# Changing a nanobody against an AsnC family protein

The target is an AsnC family protein from Pelagimonas varians: MTCLFVQIQCRPGTTYKVADEIALREFHSELYSTSGQYELLMKLYVPEDEDVGKYINAKLMDIDGIERTFTTLTFKAF

The starting nanobody, numbered sequentially along its chain: QVQLVETGGGLVQAGGSLRLSCAASGRTSGIDTMAWFRQAPGTEREFVALINRDGSTNYADSVKGRFVISRDNDKNMAYLQMNSLKSEDTAIYYCGAQVLRVSATGAEYEYHRYWGQGTQVTVSS

Every structure and every statement about binding here comes from computed predictions of the interface, not from measurement.

## 1. Positions 107 and 109

Changing alanine 107 to valine and tyrosine 109 to glycine, both in CDR3, sharply decreases predicted affinity. In the parent sequence, these residues form backbone hydrogen bonds with a target strand at Leu73 and Thr71. Ala107 also touches target Phe75, while Tyr109 lies against target Val52, Gly53 and Leu73. The new design cannot be placed reliably, plausibly because glycine removes the ring and loosens the loop.

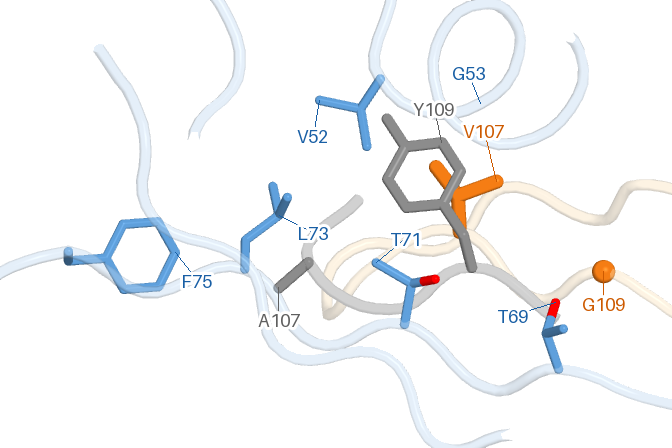
Tyrosine 109 to glycine and alanine 107 to valine, overlaid on the parent pose near target Val52, Leu73 and Phe75, with old side chains gray, new ones orange and target residues blue. These views use one predicted model apiece and draw its polar contacts as dashes; only those that persist from model to model count as bonds in the text.

## 2. Positions 32, 109 and 110

With aspartate 32 to alanine in CDR1, tyrosine 109 to arginine and glutamate 110 to arginine in CDR3, the design scores far below the parent sequence in silico. Its pose is again uncertain. Asp32 originally hydrogen-bonds to target Asn57, and Glu110 forms a salt bridge with target Arg68. Reversing that charge and bringing another into the nonpolar site of Tyr109 are both likely costs.

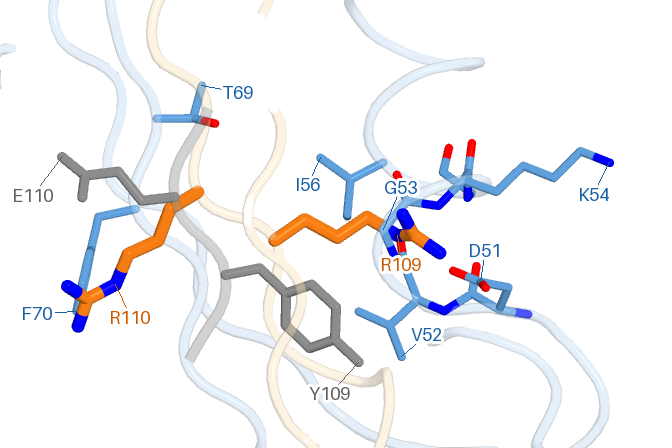
Tyrosine 109 and glutamate 110 to arginine, overlaid on the parent pose near target Val52, Gly53 and Phe70.

## 3. Positions 50, 52 and 112

Leucine 50 to tyrosine and asparagine 52 to serine in CDR2, with histidine 112 to phenylalanine in CDR3, come out far behind in the prediction. Tyr50 keeps the contact with target Met61 and bonds to the target backbone at Ala58, but Ser52 loses the hydrogen bond to target Asn57. Phe112, unable to hydrogen-bond to target Arg68 as histidine does, meets Met61 instead. The nanobody shifts and CDR1 also lets go of Asn57, suggesting that the larger rings fit poorly in the original pose.

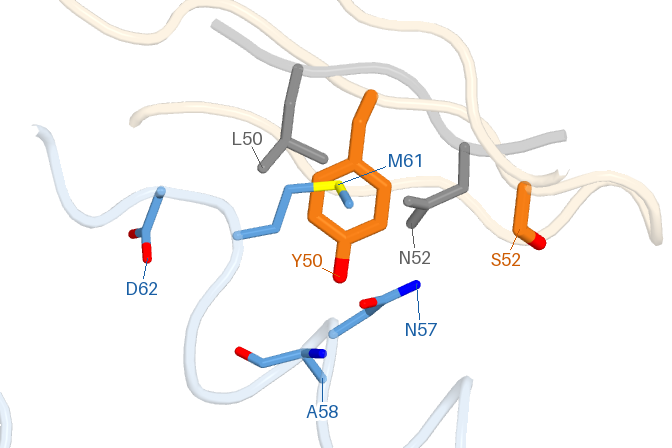
Leucine 50 to tyrosine and asparagine 52 to serine, beside target Asn57, Ala58 and Met61.

## 4. Positions 32, 106 and 109

This design combines aspartate 32 to asparagine, glycine 106 to serine in CDR3 and tyrosine 109 to leucine, and it underperforms in silico. Asn32 only grazes target Asn57, and position 106 stays marginal beside target Leu73. Leu109 retains the backbone bond and the contact with target Val52, but misses Gly53 and Leu73. Nonpolar character alone may not replace the reach of a ring.

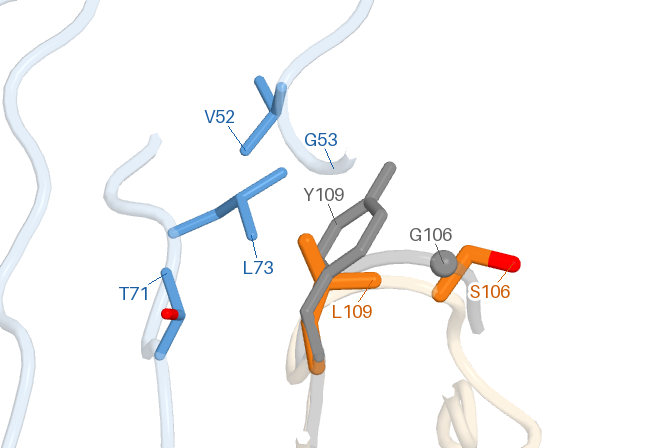
Tyrosine 109 to leucine and glycine 106 to serine, near target Val52, Gly53 and Leu73.

## 5. Positions 58, 110 and 111

Predicted affinity decreases with asparagine 58 to aspartate in CDR2, plus glutamate 110 to proline and tyrosine 111 to glutamate in CDR3. Asp58 turns a faint contact with target Asp62 into a meeting of like charges. Pro110 gives up the salt bridge to target Arg68 and moves against the target helix at Gly53, Ile56 and Asn57. Glu111 keeps its backbone bond to target Thr69 but loses the tyrosine's hold on Gly53 and Asn57. Any of these could contribute.

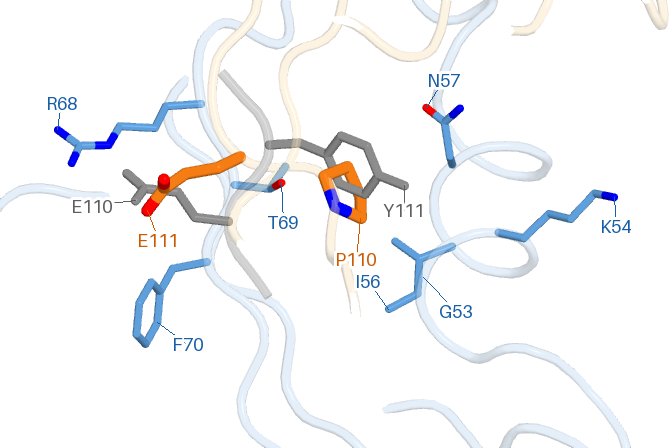
Tyrosine 111 to glutamate and glutamate 110 to proline, among target Gly53, Asn57, Arg68 and Thr69.

## 6. Positions 109 and 113

Tyrosine 109 to threonine with arginine 113 to phenylalanine, both in CDR3, brings a large decrease in predicted affinity. Thr109 keeps only its backbone bond. Arg113 in the parent sequence hydrogen-bonds to the target backbone at Leu60, Met61, Ile63 and Ile66. Phenylalanine occupies much the same space but has no side-chain donor, so this site probably needs more than bulk.

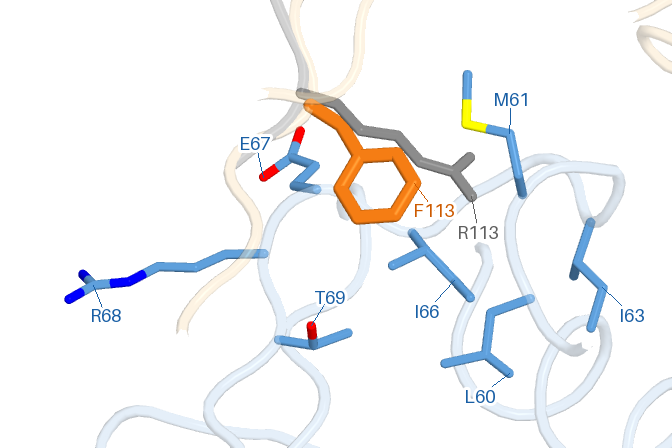
Arginine 113 to phenylalanine, beside target Leu60, Met61, Ile63 and Ile66.

## 7. Positions 32 and 107

After aspartate 32 to lysine and alanine 107 to glycine, the design scores below the parent sequence in silico. Lys32 loses the bond to target Asn57. Gly107 still pairs with the backbone of target Leu73 but has no side chain to offer Phe75. New CDR2 contacts with target Asp62 apparently do not compensate.

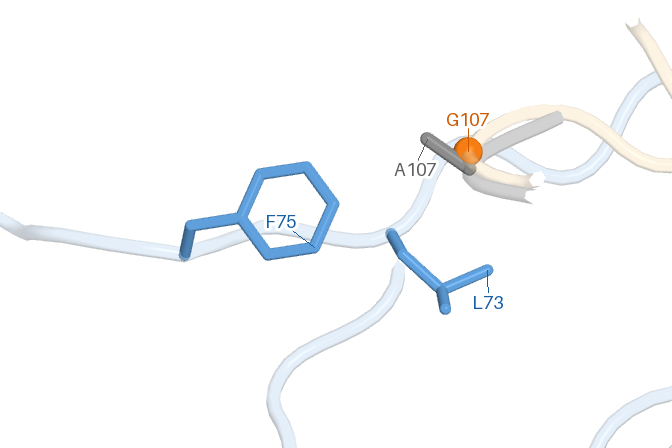
Alanine 107 to glycine, next to target Leu73 and Phe75.

## 8. Positions 98 and 112

Glutamine 98 to asparagine and histidine 112 to threonine, both in CDR3, increase predicted affinity. The shorter Asn98 still hydrogen-bonds to target Asn57 but leaves Met61, and Thr112 gives up the bond to target Arg68. Binder Leu50 gains contact with target Asp62, while binder Arg113 loses some backbone bonds. These contacts do not explain the gain. Both changes enter the parent sequence.

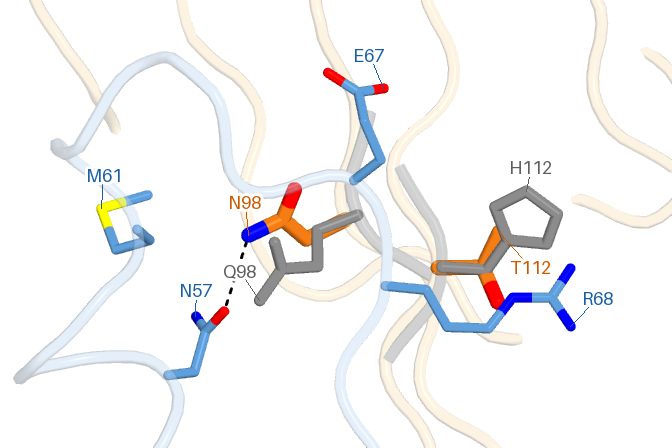
Glutamine 98 to asparagine and histidine 112 to threonine, near target Asn57, Met61 and Arg68.

## 9. Positions 106 and 112

A design carrying glycine 106 to leucine and threonine 112 to glycine underperforms the new parent sequence by a wide margin in silico. Leu106 finds no lasting contact, and position 112 still only brushes target Glu67 and Arg68. Framework Trp115 loses its bond to target Glu67. Such modest differences hardly account for the drop, though moving a glycine may alter the loop's preferred shape.

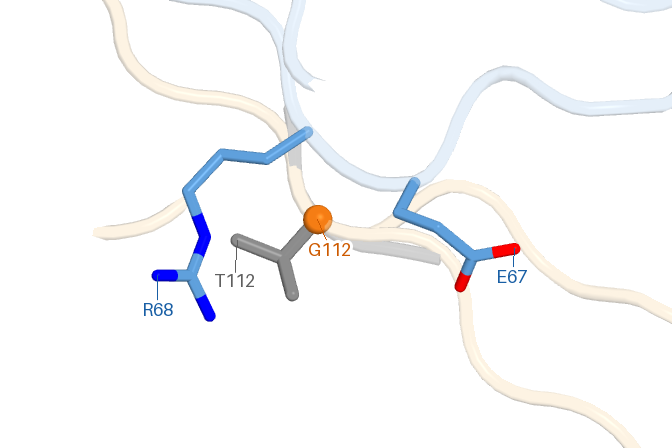
Threonine 112 to glycine, beside target Glu67 and Arg68.

## 10. Positions 107 and 111

Alanine 107 to isoleucine with tyrosine 111 to serine leaves predicted affinity about level. Ile107 reaches target Phe75, which the alanine no longer touches in the parent sequence. Ser111 trades the ring's contacts with the target helix for a hydrogen bond to Asn57, keeping its backbone pairing. Gains and losses may cancel, and neither change is kept.

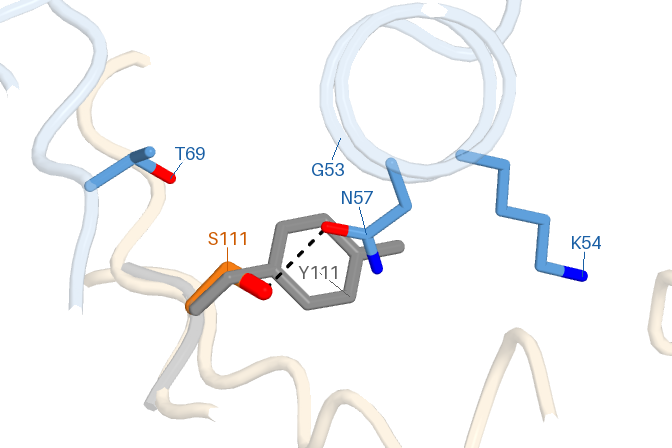
Tyrosine 111 to serine, near target Gly53, Asn57 and Thr69.

## 11. Positions 98, 111 and 113

The combination of asparagine 98 to arginine, tyrosine 111 to tryptophan and arginine 113 to glutamine comes out behind in the prediction. Trp111 reproduces the tyrosine's contacts, while Arg98 exchanges the bond to target Asn57 for contact with Met61. Gln113 loses the bonds to the target backbone at Met61 and Ile63. As with phenylalanine, the missing guanidinium group is a likely cost.

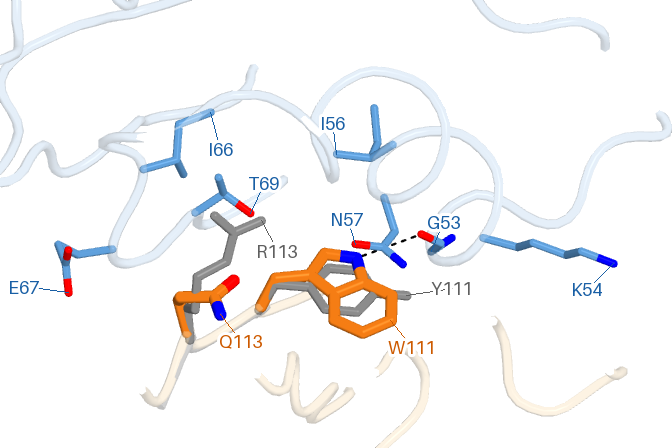
Tyrosine 111 to tryptophan and arginine 113 to glutamine, near target Gly53, Asn57 and Glu67.

## 12. Positions 58 and 107

With asparagine 58 to lysine and alanine 107 to tyrosine, the design comes out ahead in the prediction. Lys58 replaces a hydrogen bond to target Asp62 with a salt bridge, although target Arg25 is also close. Tyr107 keeps the backbone bond to target Leu73 and rests against Phe75. Either the charge pairing or the aromatic contact could be responsible, and both changes join the parent sequence.

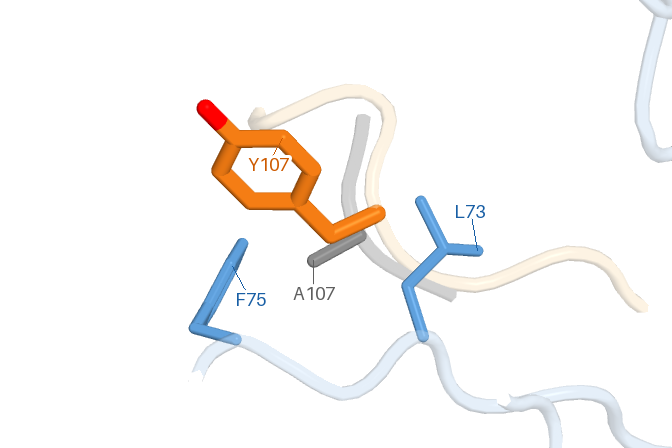
Alanine 107 to tyrosine, next to target Leu73 and Phe75.

## 13. Positions 107 and 109

Changing both tyrosine 107 and tyrosine 109 to valine decreases predicted affinity. Valine suits strands, and the backbone bonds survive. Val107 still touches target Phe75, but Val109 reaches none of target Val52, Gly53 and Leu73, which points to position 109 as the likelier cause.

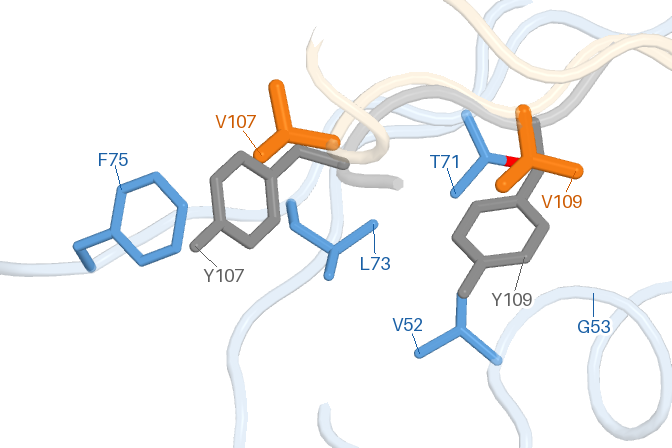
Tyrosines 107 and 109 to valine, near target Val52, Leu73 and Phe75.

## 14. Positions 107, 108 and 111

Tyrosine 107 to glycine, glutamate 108 to arginine and tyrosine 111 to tryptophan, all in CDR3, together score below the parent sequence in silico. Gly107 loses target Phe75, while Arg108 lies against target Phe70 as the glutamate does. This time Trp111 leaves target Gly53 and Asn57 for Ile66 and Thr69, so the larger ring seems an unreliable substitute.

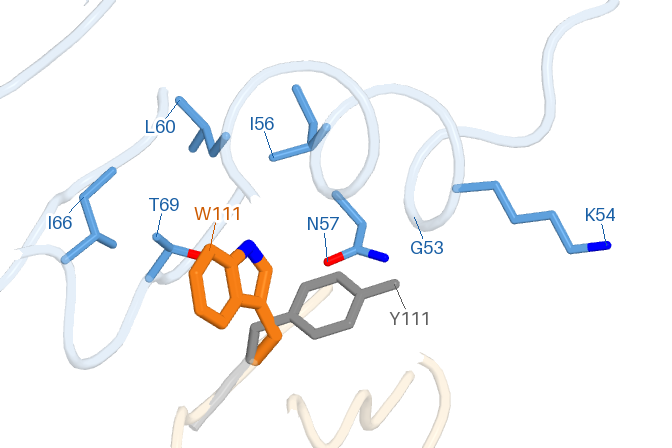
Tyrosine 111 to tryptophan, among target Gly53, Asn57, Ile66 and Thr69.

## 15. Positions 33 and 58

Threonine 33 to valine in CDR1 and lysine 58 to arginine yield a design that underperforms in silico. Arg58 preserves the salt bridge with target Asp62 and adds a bond to the target backbone at Ala58. Val33, lacking a hydroxyl, touches target Asn57 without hydrogen-bonding and loses Met61. That seems the likelier cost, even though binder Asp32 picks up a bond to Asn57.

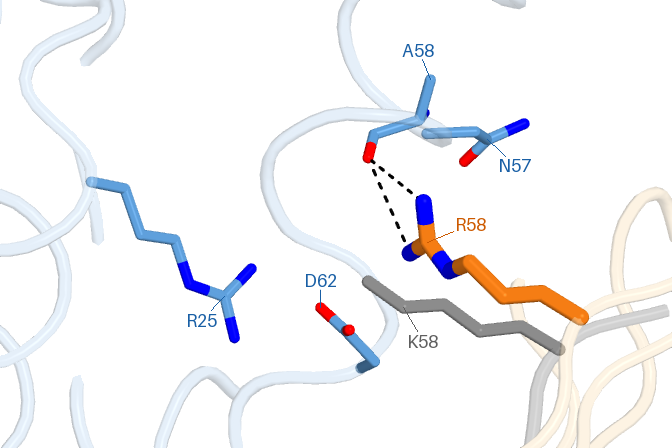
Lysine 58 to arginine, near target Arg25, Ala58 and Asp62.

## 16. Positions 52, 107 and 112

Predicted affinity decreases steeply with asparagine 52 to isoleucine, tyrosine 107 to phenylalanine and threonine 112 to serine. Position 52 stays peripheral, but the pose shifts. Phe107 now pairs with target Thr71 and lies against Val52 and Gly53, taking the place of Tyr109, while Ser112 pairs with target Glu67. CDR3 appears to have slipped along the target strand, and which change triggers this is unclear.

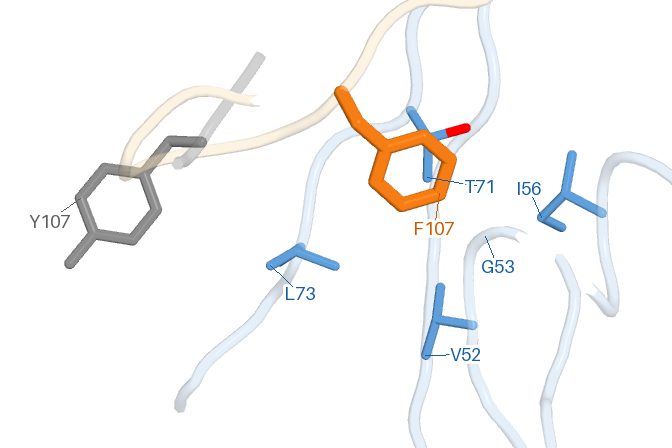
Tyrosine 107 to phenylalanine, with the old binder overlaid on the new pose, near target Val52, Gly53 and Thr71.

## 17. Positions 31, 98 and 105

Isoleucine 31 to leucine in CDR1, with asparagine 98 to threonine and threonine 105 to aspartate in CDR3, scores about even in silico. Positions 31 and 105 make no lasting target contact before or after. Thr98 touches target Met61, as Asn98 now does, but drops the bond to Asn57, suggesting that this bond is dispensable. The parent sequence is retained.

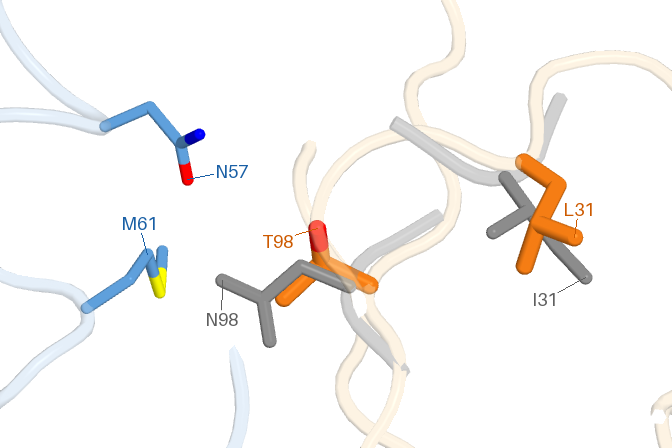
Asparagine 98 to threonine and isoleucine 31 to leucine, shown with target Asn57 and Met61.

## 18. Positions 33, 104 and 112

This design takes threonine 33 to serine, alanine 104 to tyrosine in CDR3 and threonine 112 to aspartate, and it outperforms the parent sequence in silico. Ser33 leaves target Met61 but keeps a hydroxyl bonded to Asn57. Position 104 stays off the interface. Asp112 turns a faint contact into a salt bridge with target Arg68, which binder Glu110 also engages. That pairing is the most plausible gain, though it is not tested alone. All three changes are kept.

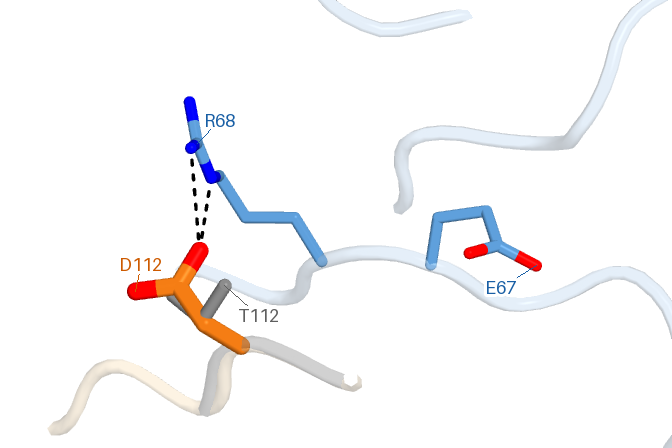
Threonine 112 to aspartate, beside target Glu67 and Arg68.

## What the predictions favor

Design 18 is the best overall, with a confidently modelled interface and predicted affinity far above the start. It carries Ser33, Lys58, Asn98, Tyr104, Tyr107 and Asp112.

Its sequence is: QVQLVETGGGLVQAGGSLRLSCAASGRTSGIDSMAWFRQAPGTEREFVALINRDGSTKYADSVKGRFVISRDNDKNMAYLQMNSLKSEDTAIYYCGANVLRVSYTGYEYEYDRYWGQGTQVTVSS

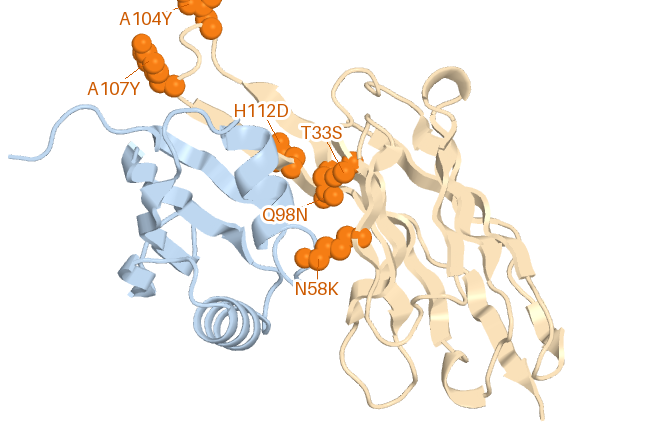
The final complex, with the target pale blue, the binder pale orange and side chains that differ from the start as orange spheres.

Because changes always come in groups, preferences at single positions are inferences. The predictions favor a CDR3 that runs along the target strand, with binder positions 107, 109, 111 and 113 pairing with the backbone of target Leu73, Thr71, Thr69 and Glu67. Every design that replaces binder Tyr109 or Arg113 falls behind: the ring covers target Val52, Gly53 and Leu73, and the arginine bonds to the target loop around Met61 and Ile63. Tyrosine also suits position 107, against target Phe75, and position 111, against the target helix, although serine at 111 appears tolerable.

Around this core, the predictions favor acidic side chains at binder positions 110 and 112 for target Arg68, lysine at 58 for target Asp62, and a small hydroxyl at 33 for target Asn57. Binder Leu50 and a compact residue at 98 meet target Met61, while framework Phe37 and Phe47 lie against target Asp62. They disfavor like charges facing Arg68 or Asp62, glycine at binder positions 107, 109 or 112, and combinations that push CDR3 out of register with the target strand.